# Fitting a nanobody to a Leptospira Cache domain

An isoleucine juts from a loop of this Leptospira Cache domain protein, a greasy side chain among charged neighbours. The starting nanobody gathered several residues around it.

Target: MDLQLYVVDERGIVIYDSEGIRKGLDYSKKNDVYLTLQGKYGARSSPLTISESDKGLFIAAPIRKNGKIIGAVTVIKPKKV

Starting nanobody: EVQLVESGGGLVQPGGSLRLSCAASGYSISNFLVGWYRQAPGKGREFVAAINPLGTTRYADSVKGRFTISRDNSKNTVYLQMNSLRAEDTAVYYCAADDPSSPDSLYWGQGTQVTVSS

Predicted structure:
């Protein structure tokens, strides 16, 4: 089954997107990205915009270098109903 | 508040063409990620096509080569050109718009019916 994810840099700009549609977009205000870049638990439950499911869980984890958050990766999991 | 209104649906014979429009009002959607989705009776909603603010497009495999998504920012409208229509394309087609600057908002239109019937 296809893994869906995107990666942002420390500004929240998407630098990789598994679906090929989000790269270059400013996601710094999306809850998963915003919270993760501040060192908090970052997730959101949002409708899927380019997938066949109605809703998904977006769960982010920080990317760290020398203890500093330099980006985030968000994994997208469709919700089971 | 963004409002999306789909139009252009109808009854068409197999092999025919339709152009759907998703007109937005309230705010400009020039910076939004916009997609088309469809739902046939008794089935789940399925992704059809998407276009981002940079002009990048993505299509579901089932429509690639037959459907074209495009954007006209001067009309605040996104289009879906549907060619070589088949019976399995029969569905209600919805547009949806995601504002990258919004925390978790997604806007949906009301849908427009496309019926492909011989």
């Amino acid at each position: 089954m296809d893994l869906q994810l995107y990666v942002v840099d420390e500004r929240g700009i998407v630098i990789y997107d598994s679906e090929g549609i989000r790269k270059g977009l400013d996601y710094s205000k999306k809850n998963d990205v915003y919270l993760t870049l501040q060192g908090k638990y970052g997730a959101r439950s949002s409708p899927l915009t380019i997938s066949e499911s109605d809703k998904g869980l977006f769960i982010a984890a920080p990317i760290r270098k020398n203890g500093k958050i330099i980006g985030a990766v968000t994994v997208i999991k469709p919700k089971k109903v | 508040e963004v409002q999306l209104v789909e139009s252009g649906g109808g009854l068409v014979q197999p092999g025919g063409s339709l152009r759907l429009s998703c007109a937005a009002s309230g705010y400009s959607i020039s910076n939004f990620l916009v997609g088309w989705y469809r739902q046939a009776p008794g089935k789940g909603r399925e992704f059809v096509a998407a276009i981002n603010p940079l002009g990048t497009t993505r299509y579901a495999d089932s429509v690639k080569g037959r459907f074209t998504i495009s954007r006209d920012n001067s009309k605040n409208t996104v289009y879906l050109q549907m060619n070589s229509l088949r019976a399995e394309d029969t569905a209600v087609y919805y547009c949806a718009a995601d504002d990258p600057s919004s925390p978790d908002s997604l806007y949906w239109g009301q849908g427009t019916q496309v019926t492909v019937s011989s």

Residues are numbered sequentially along each chain, not by an antibody scheme. All structures and changes in binding were predictions, not measurements. Each mutant was made from the best design so far and compared with it, and its substitutions were kept only if it came out ahead.

## N52W and S102E

The N52W, S102E mutant underperformed badly in silico. In CDR2, Asn52 had touched target Ile21 and hydrogen-bonded to its backbone, while Ser102 in CDR3 had bonded through its backbone to target Lys30. No reliable pose emerged, though tryptophan may have been too bulky to replace the small amide.

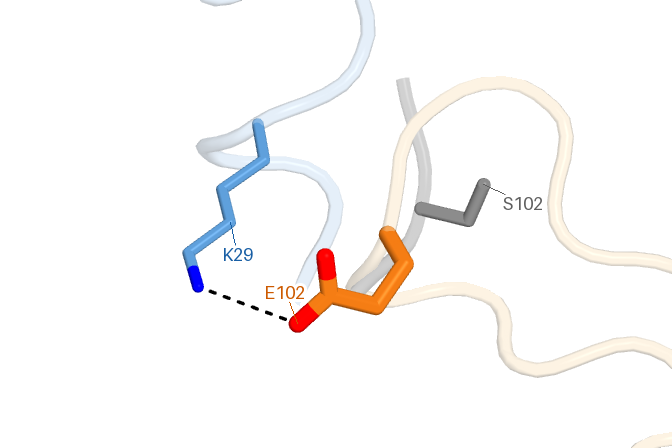
S102E near target Lys29, with the old side chain gray, the new one orange and target residues blue. Dashes in these pictures mark polar contacts in a single prediction; the discussion ignores those that don't recur across predictions.

## N52D and S105D

Pairing N52D with S105D also underperformed by a wide margin. Aspartate has asparagine's shape but lacks its side-chain hydrogen-bond donor, which the target's Ile21 backbone may need. Ser105 in CDR3 had only grazed target Lys30. The mutant could not be placed with confidence.

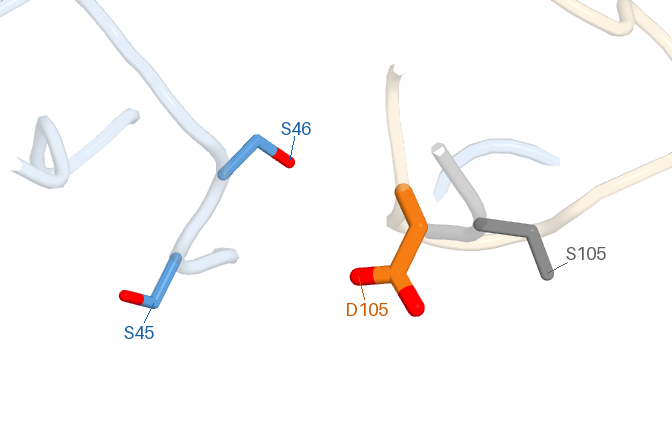
S105D near target Ser45 and Ser46.

## A50N and T56L

With A50N and T56L, the nanobody heavily underperformed in silico. Both original CDR2 residues had rested against target Ile21. Larger replacements, one of them polar, may have crowded it, but the pose was too uncertain to tell.

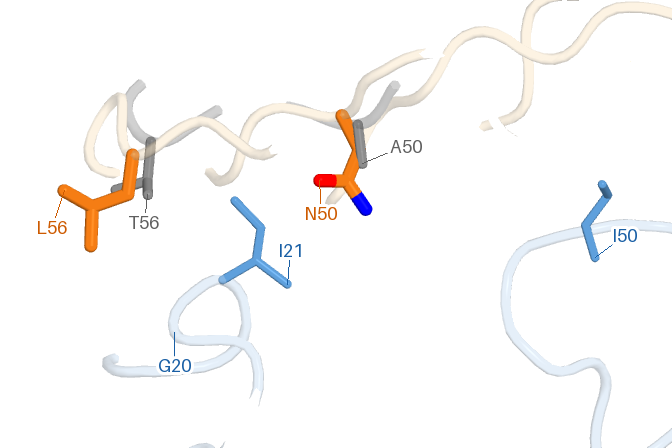
A50N and T56L near target Gly20, Ile21 and Ile50.

## R58F and P100E

R58F with P100E severely underperformed. Arg58 in CDR2 had formed a salt bridge and a hydrogen bond with target Glu19, and Pro100 in CDR3 had leaned on target Tyr27. Phenylalanine cannot make those polar bonds, and glutamate lacks proline's rigid ring. No dependable pose separated their effects.

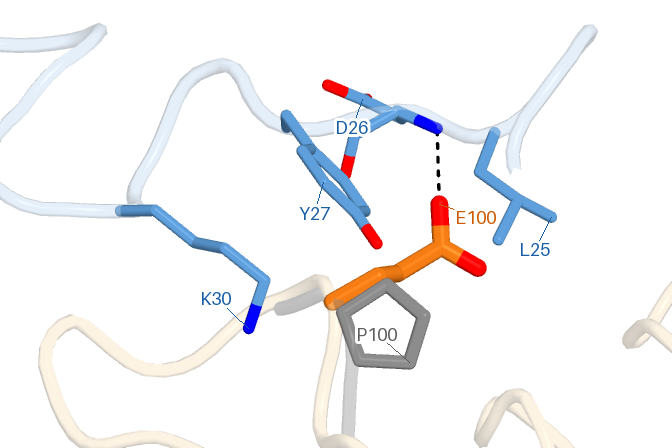
P100E near target Leu25, Asp26, Tyr27 and Lys30.

## L33S and P103K

The mutant carrying L33S and P103K underperformed in silico. Leu33 in CDR1 had touched target Ile21, while Pro103 in CDR3 had skirted target Lys29 and Lys30. The new pose was unresolved, but lost nonpolar surface or repulsion between lysines could have contributed.

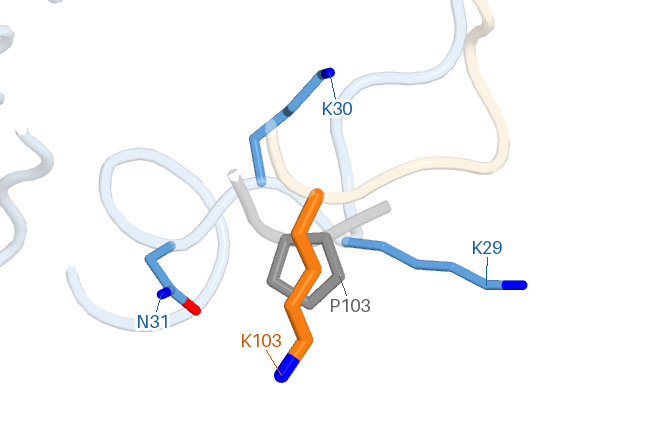
P103K near target Lys29, Lys30 and Asn31.

## R58L and P103F

R58L with P103F performed about as well as the starting design and was not kept. Leu58 gave up the salt bridge to target Glu19 and settled against target Ile21 and Ile50. Phe103 reached target Lys29, Asn31 and Tyr34, but packing on target Thr49 was lost elsewhere. Gains and losses may have cancelled.

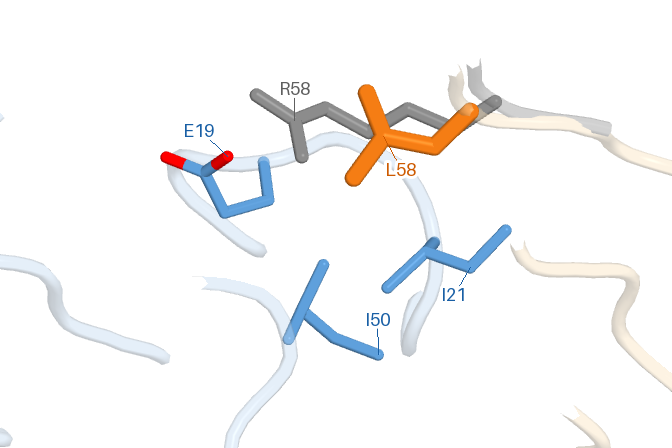
R58L near target Glu19, Ile21 and Ile50.

## L33K and D104N

Combining L33K and D104N underperformed sharply, with no trustworthy pose. Lysine put a charge where leucine had met target Ile21, probably a poor match. Asp104 in CDR3 had only brushed target Arg44 and its surroundings, though losing a negative charge there may also have mattered.

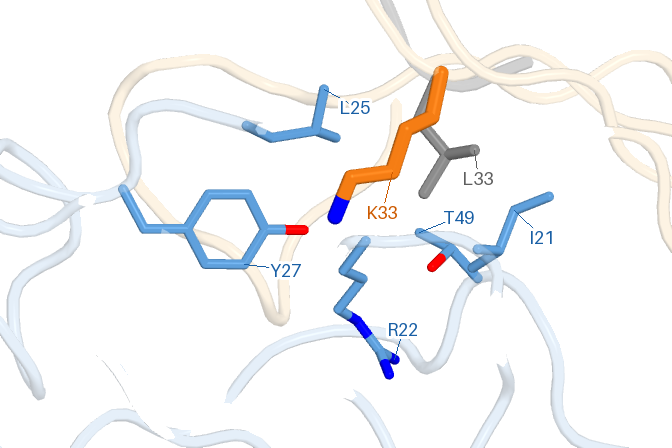
L33K, with the mutant laid onto the earlier design's pose, near target Ile21, Arg22, Leu25, Tyr27 and Thr49.

## R58L and L106V

R58L with L106V outperformed the starting design in silico and became the best design so far. Leu58 again exchanged target Glu19 for the two isoleucines. In CDR3, the shorter Val106 kept target Pro47 and traded target Thr49 for Leu48. Framework Tyr37 also shifted onto target Leu48, and framework Arg45 gained a salt bridge with target Asp54. Since R58L had brought no gain alongside P103F, the smaller valine may have helped the surfaces settle together, although neither substitution was tested alone.

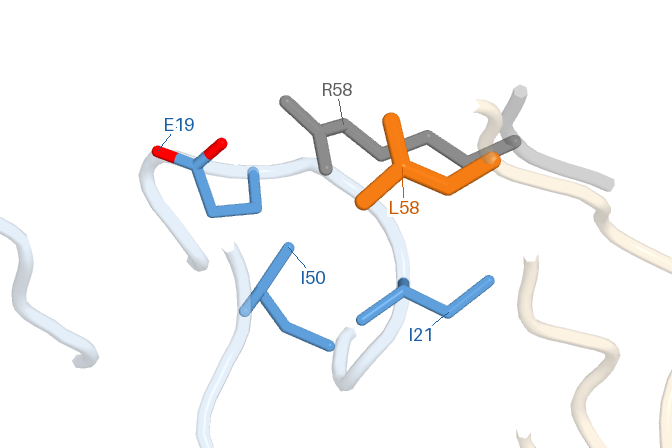
R58L near target Glu19, Ile21 and Ile50.

## N52D and D99N

The N52D, D99N mutant underperformed drastically. Asp52 still touched target Ile21 but lost the hydrogen bond to its backbone, and Leu58 slipped off that isoleucine. In CDR3, Asn99 kept the backbone bond that Asp99 had made to target Lys30. The missing donor at position 52 was the likelier cause.

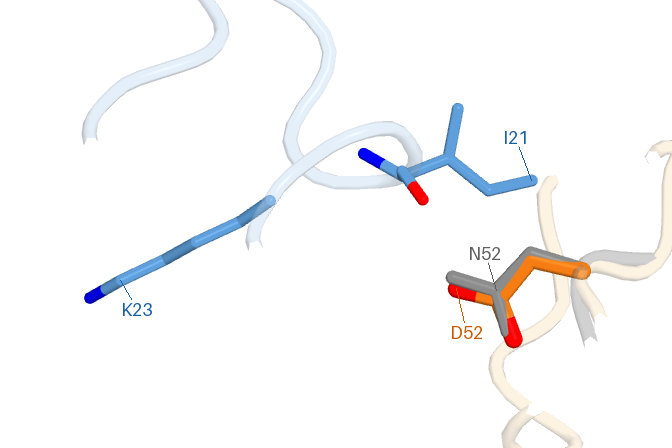
N52D near target Ile21 and Lys23.

## L58F and P100D

Together, L58F and P100D greatly underperformed in silico and gave no credible pose. Leu58 had fitted against target Ile21 and Ile50, and Pro100 against target Tyr27. As before, phenylalanine arrived with an acid in place of the proline, so either could have been responsible.

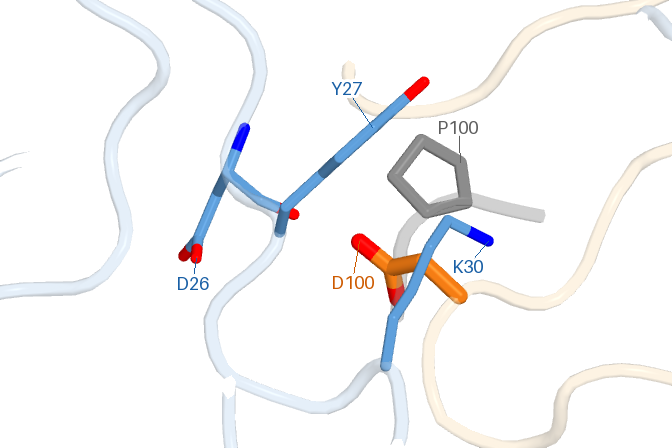
P100D near target Asp26, Tyr27 and Lys30.

## D104A and S105D

D104A with S105D roughly matched the best design so far and was set aside. Ala104 gained a backbone hydrogen bond to target Ser46, where aspartate had made only glancing contacts. Asp105, like the serine, hardly reached target Lys30. Its tolerance here suggested that N52D had driven the earlier loss in their shared mutant.

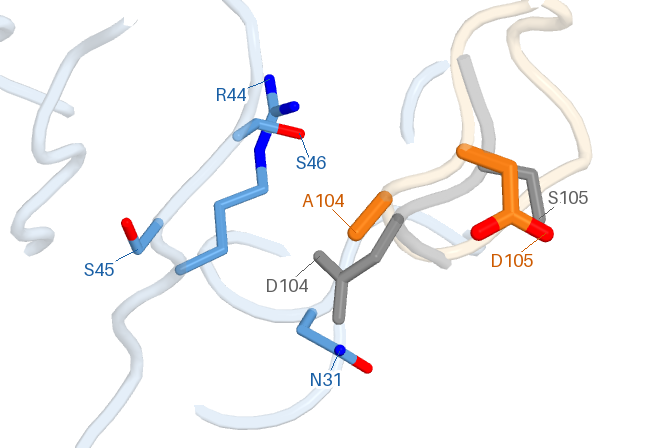
D104A and S105D near target Asn31, Arg44, Ser45 and Ser46.

## L33W and S102D

L33W with S102D underperformed by a long way. Leu33 had by now been only skimming target Ile21, Tyr27 and Leu48, yet the gap may have been too small for tryptophan. Aspartate replaced the serine whose backbone had bonded to target Lys30. An uncertain pose left the cause open.

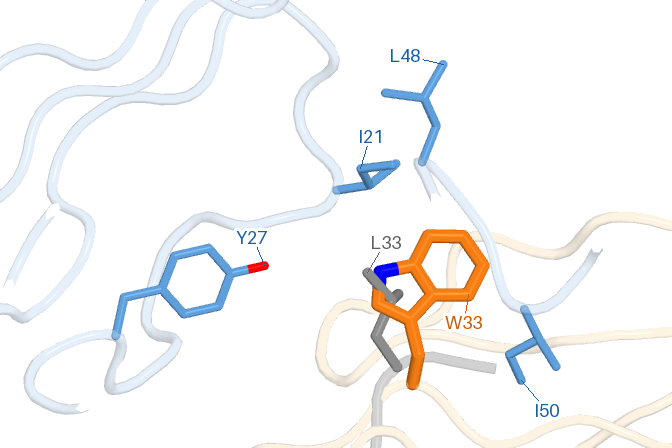
L33W near target Ile21, Tyr27, Leu48 and Ile50.

## L58Y and P103S

The L58Y, P103S mutant neither outperformed nor underperformed in silico, so it was dropped. Tyr58 retained both target isoleucines and added target Glu19. Ser103 touched target Lys30 and, like the proline, bonded to the backbone of target Asn31. Position 58 evidently had room for an aromatic ring.

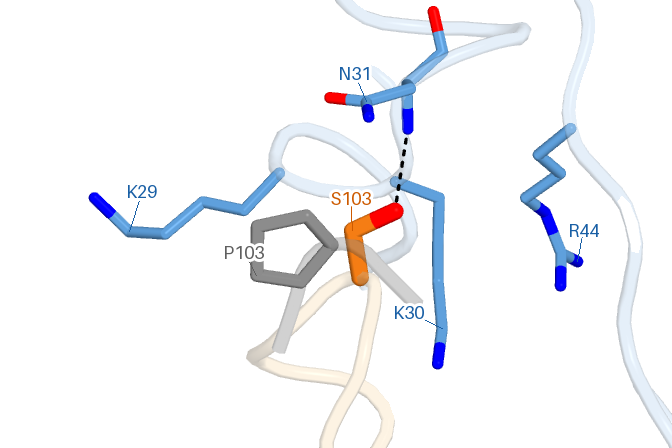
P103S near target Lys29, Lys30, Asn31 and Arg44.

## L54Y and D99K

L54Y with D99K outperformed the best design so far in silico, and both were carried forward. Leu54 in CDR2 had scarcely reached target Lys23, whereas Tyr54 lay against target Gly24 and hydrogen-bonded to its backbone. Glycine leaves its backbone exposed, which may suit a flat ring with a hydroxyl. Lys99 preserved the backbone bond to target Lys30 despite the reversed charge.

Elsewhere, Pro100 gained target Leu25, framework Arg45 formed a backbone bond with target Asp54, and framework Glu46 met target Glu52, while Pro103 lost its bond to target Asn31. The credit belonged to the pair.

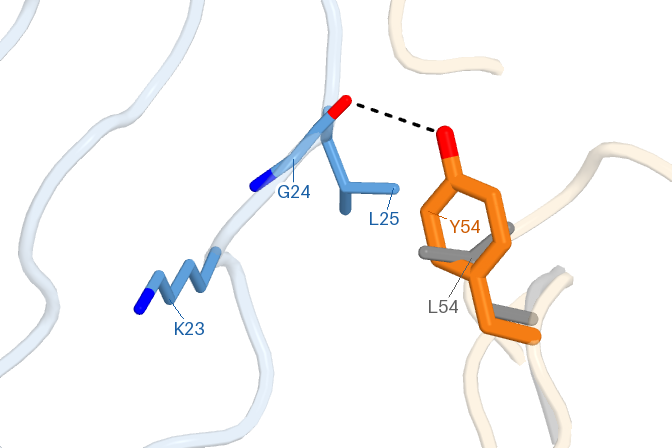
L54Y near target Lys23, Gly24 and Leu25.

## L33F and N52S

With L33F and N52S, the mutant underperformed steeply. Phe33 pressed on target Ile21, which leucine had been only grazing. Ser52 also touched it but made no hydrogen bond to its backbone, perhaps being too short. The extra packing apparently did not make up for that loss.

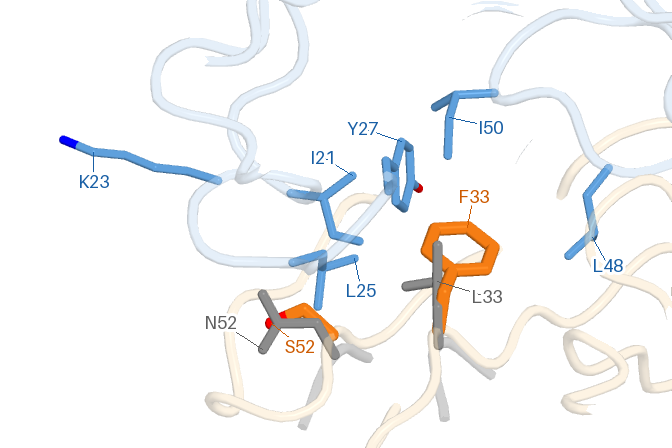
L33F and N52S near target Ile21, Lys23, Leu25, Tyr27, Leu48 and Ile50.

## L58F and V106I

L58F with V106I strongly underperformed in silico. Phe58 reached the same target residues as the tolerated tyrosine. Ile106 kept target Pro47 but lost Leu48, and the nanobody's Arg45 and Tyr37 lost their salt bridge and packing, respectively, with target Asp54. The larger residue at 106 may have displaced this edge, although phenylalanine, which appeared only in losing mutants, could not be cleared.

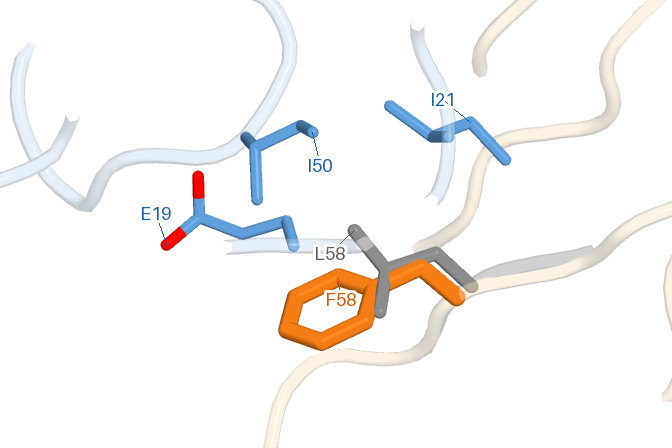
L58F near target Glu19, Ile21 and Ile50.

## What this target wants from a binder

The best design overall carried L54Y, R58L, D99K and L106V. It far outperformed the start in silico, with a confidently predicted interface.

Final nanobody: EVQLVESGGGLVQPGGSLRLSCAASGYSISNFLVGWYRQAPGKGREFVAAINPYGTTLYADSVKGRFTISRDNSKNTVYLQMNSLRAEDTAVYYCAADKPSSPDSVYWGQGTQVTVSS

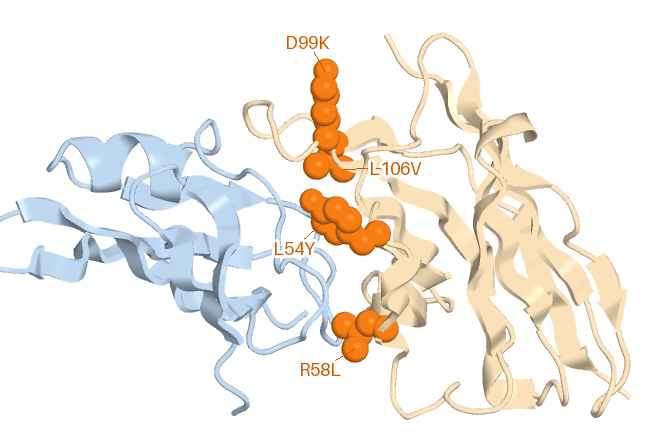
The whole final complex, target pale blue and nanobody pale orange, with side chains that differ from the start as orange spheres.

The predictions favored surrounding target Ile21 with compact side chains: Ala50, Thr56, Leu58 and especially Asn52, which hydrogen-bonded to its backbone. Leu58 also reached target Ile50, and Tyr54 covered target Gly24.

In CDR3, they favored Pro100 against target Leu25 and Tyr27, an Asp98 salt bridge to target Lys30, and backbone bonds from Lys99 and Ser102 to that same lysine. The small, nonpolar Val106 met target Pro47 and Leu48. Framework Tyr37, Phe47 and Trp108 supplied aromatic packing along the target loop from Pro47 to Asp54, with the nanobody's Arg45 pairing with Asp54.

Nanobody positions 103 to 105 tolerated some changes without a predicted gain. The predictions argued against replacing Asn52 or Leu33, enlarging positions 50, 56 or 106, putting phenylalanine at 58, and placing acids at 100 or 102, though each warning came from paired substitutions.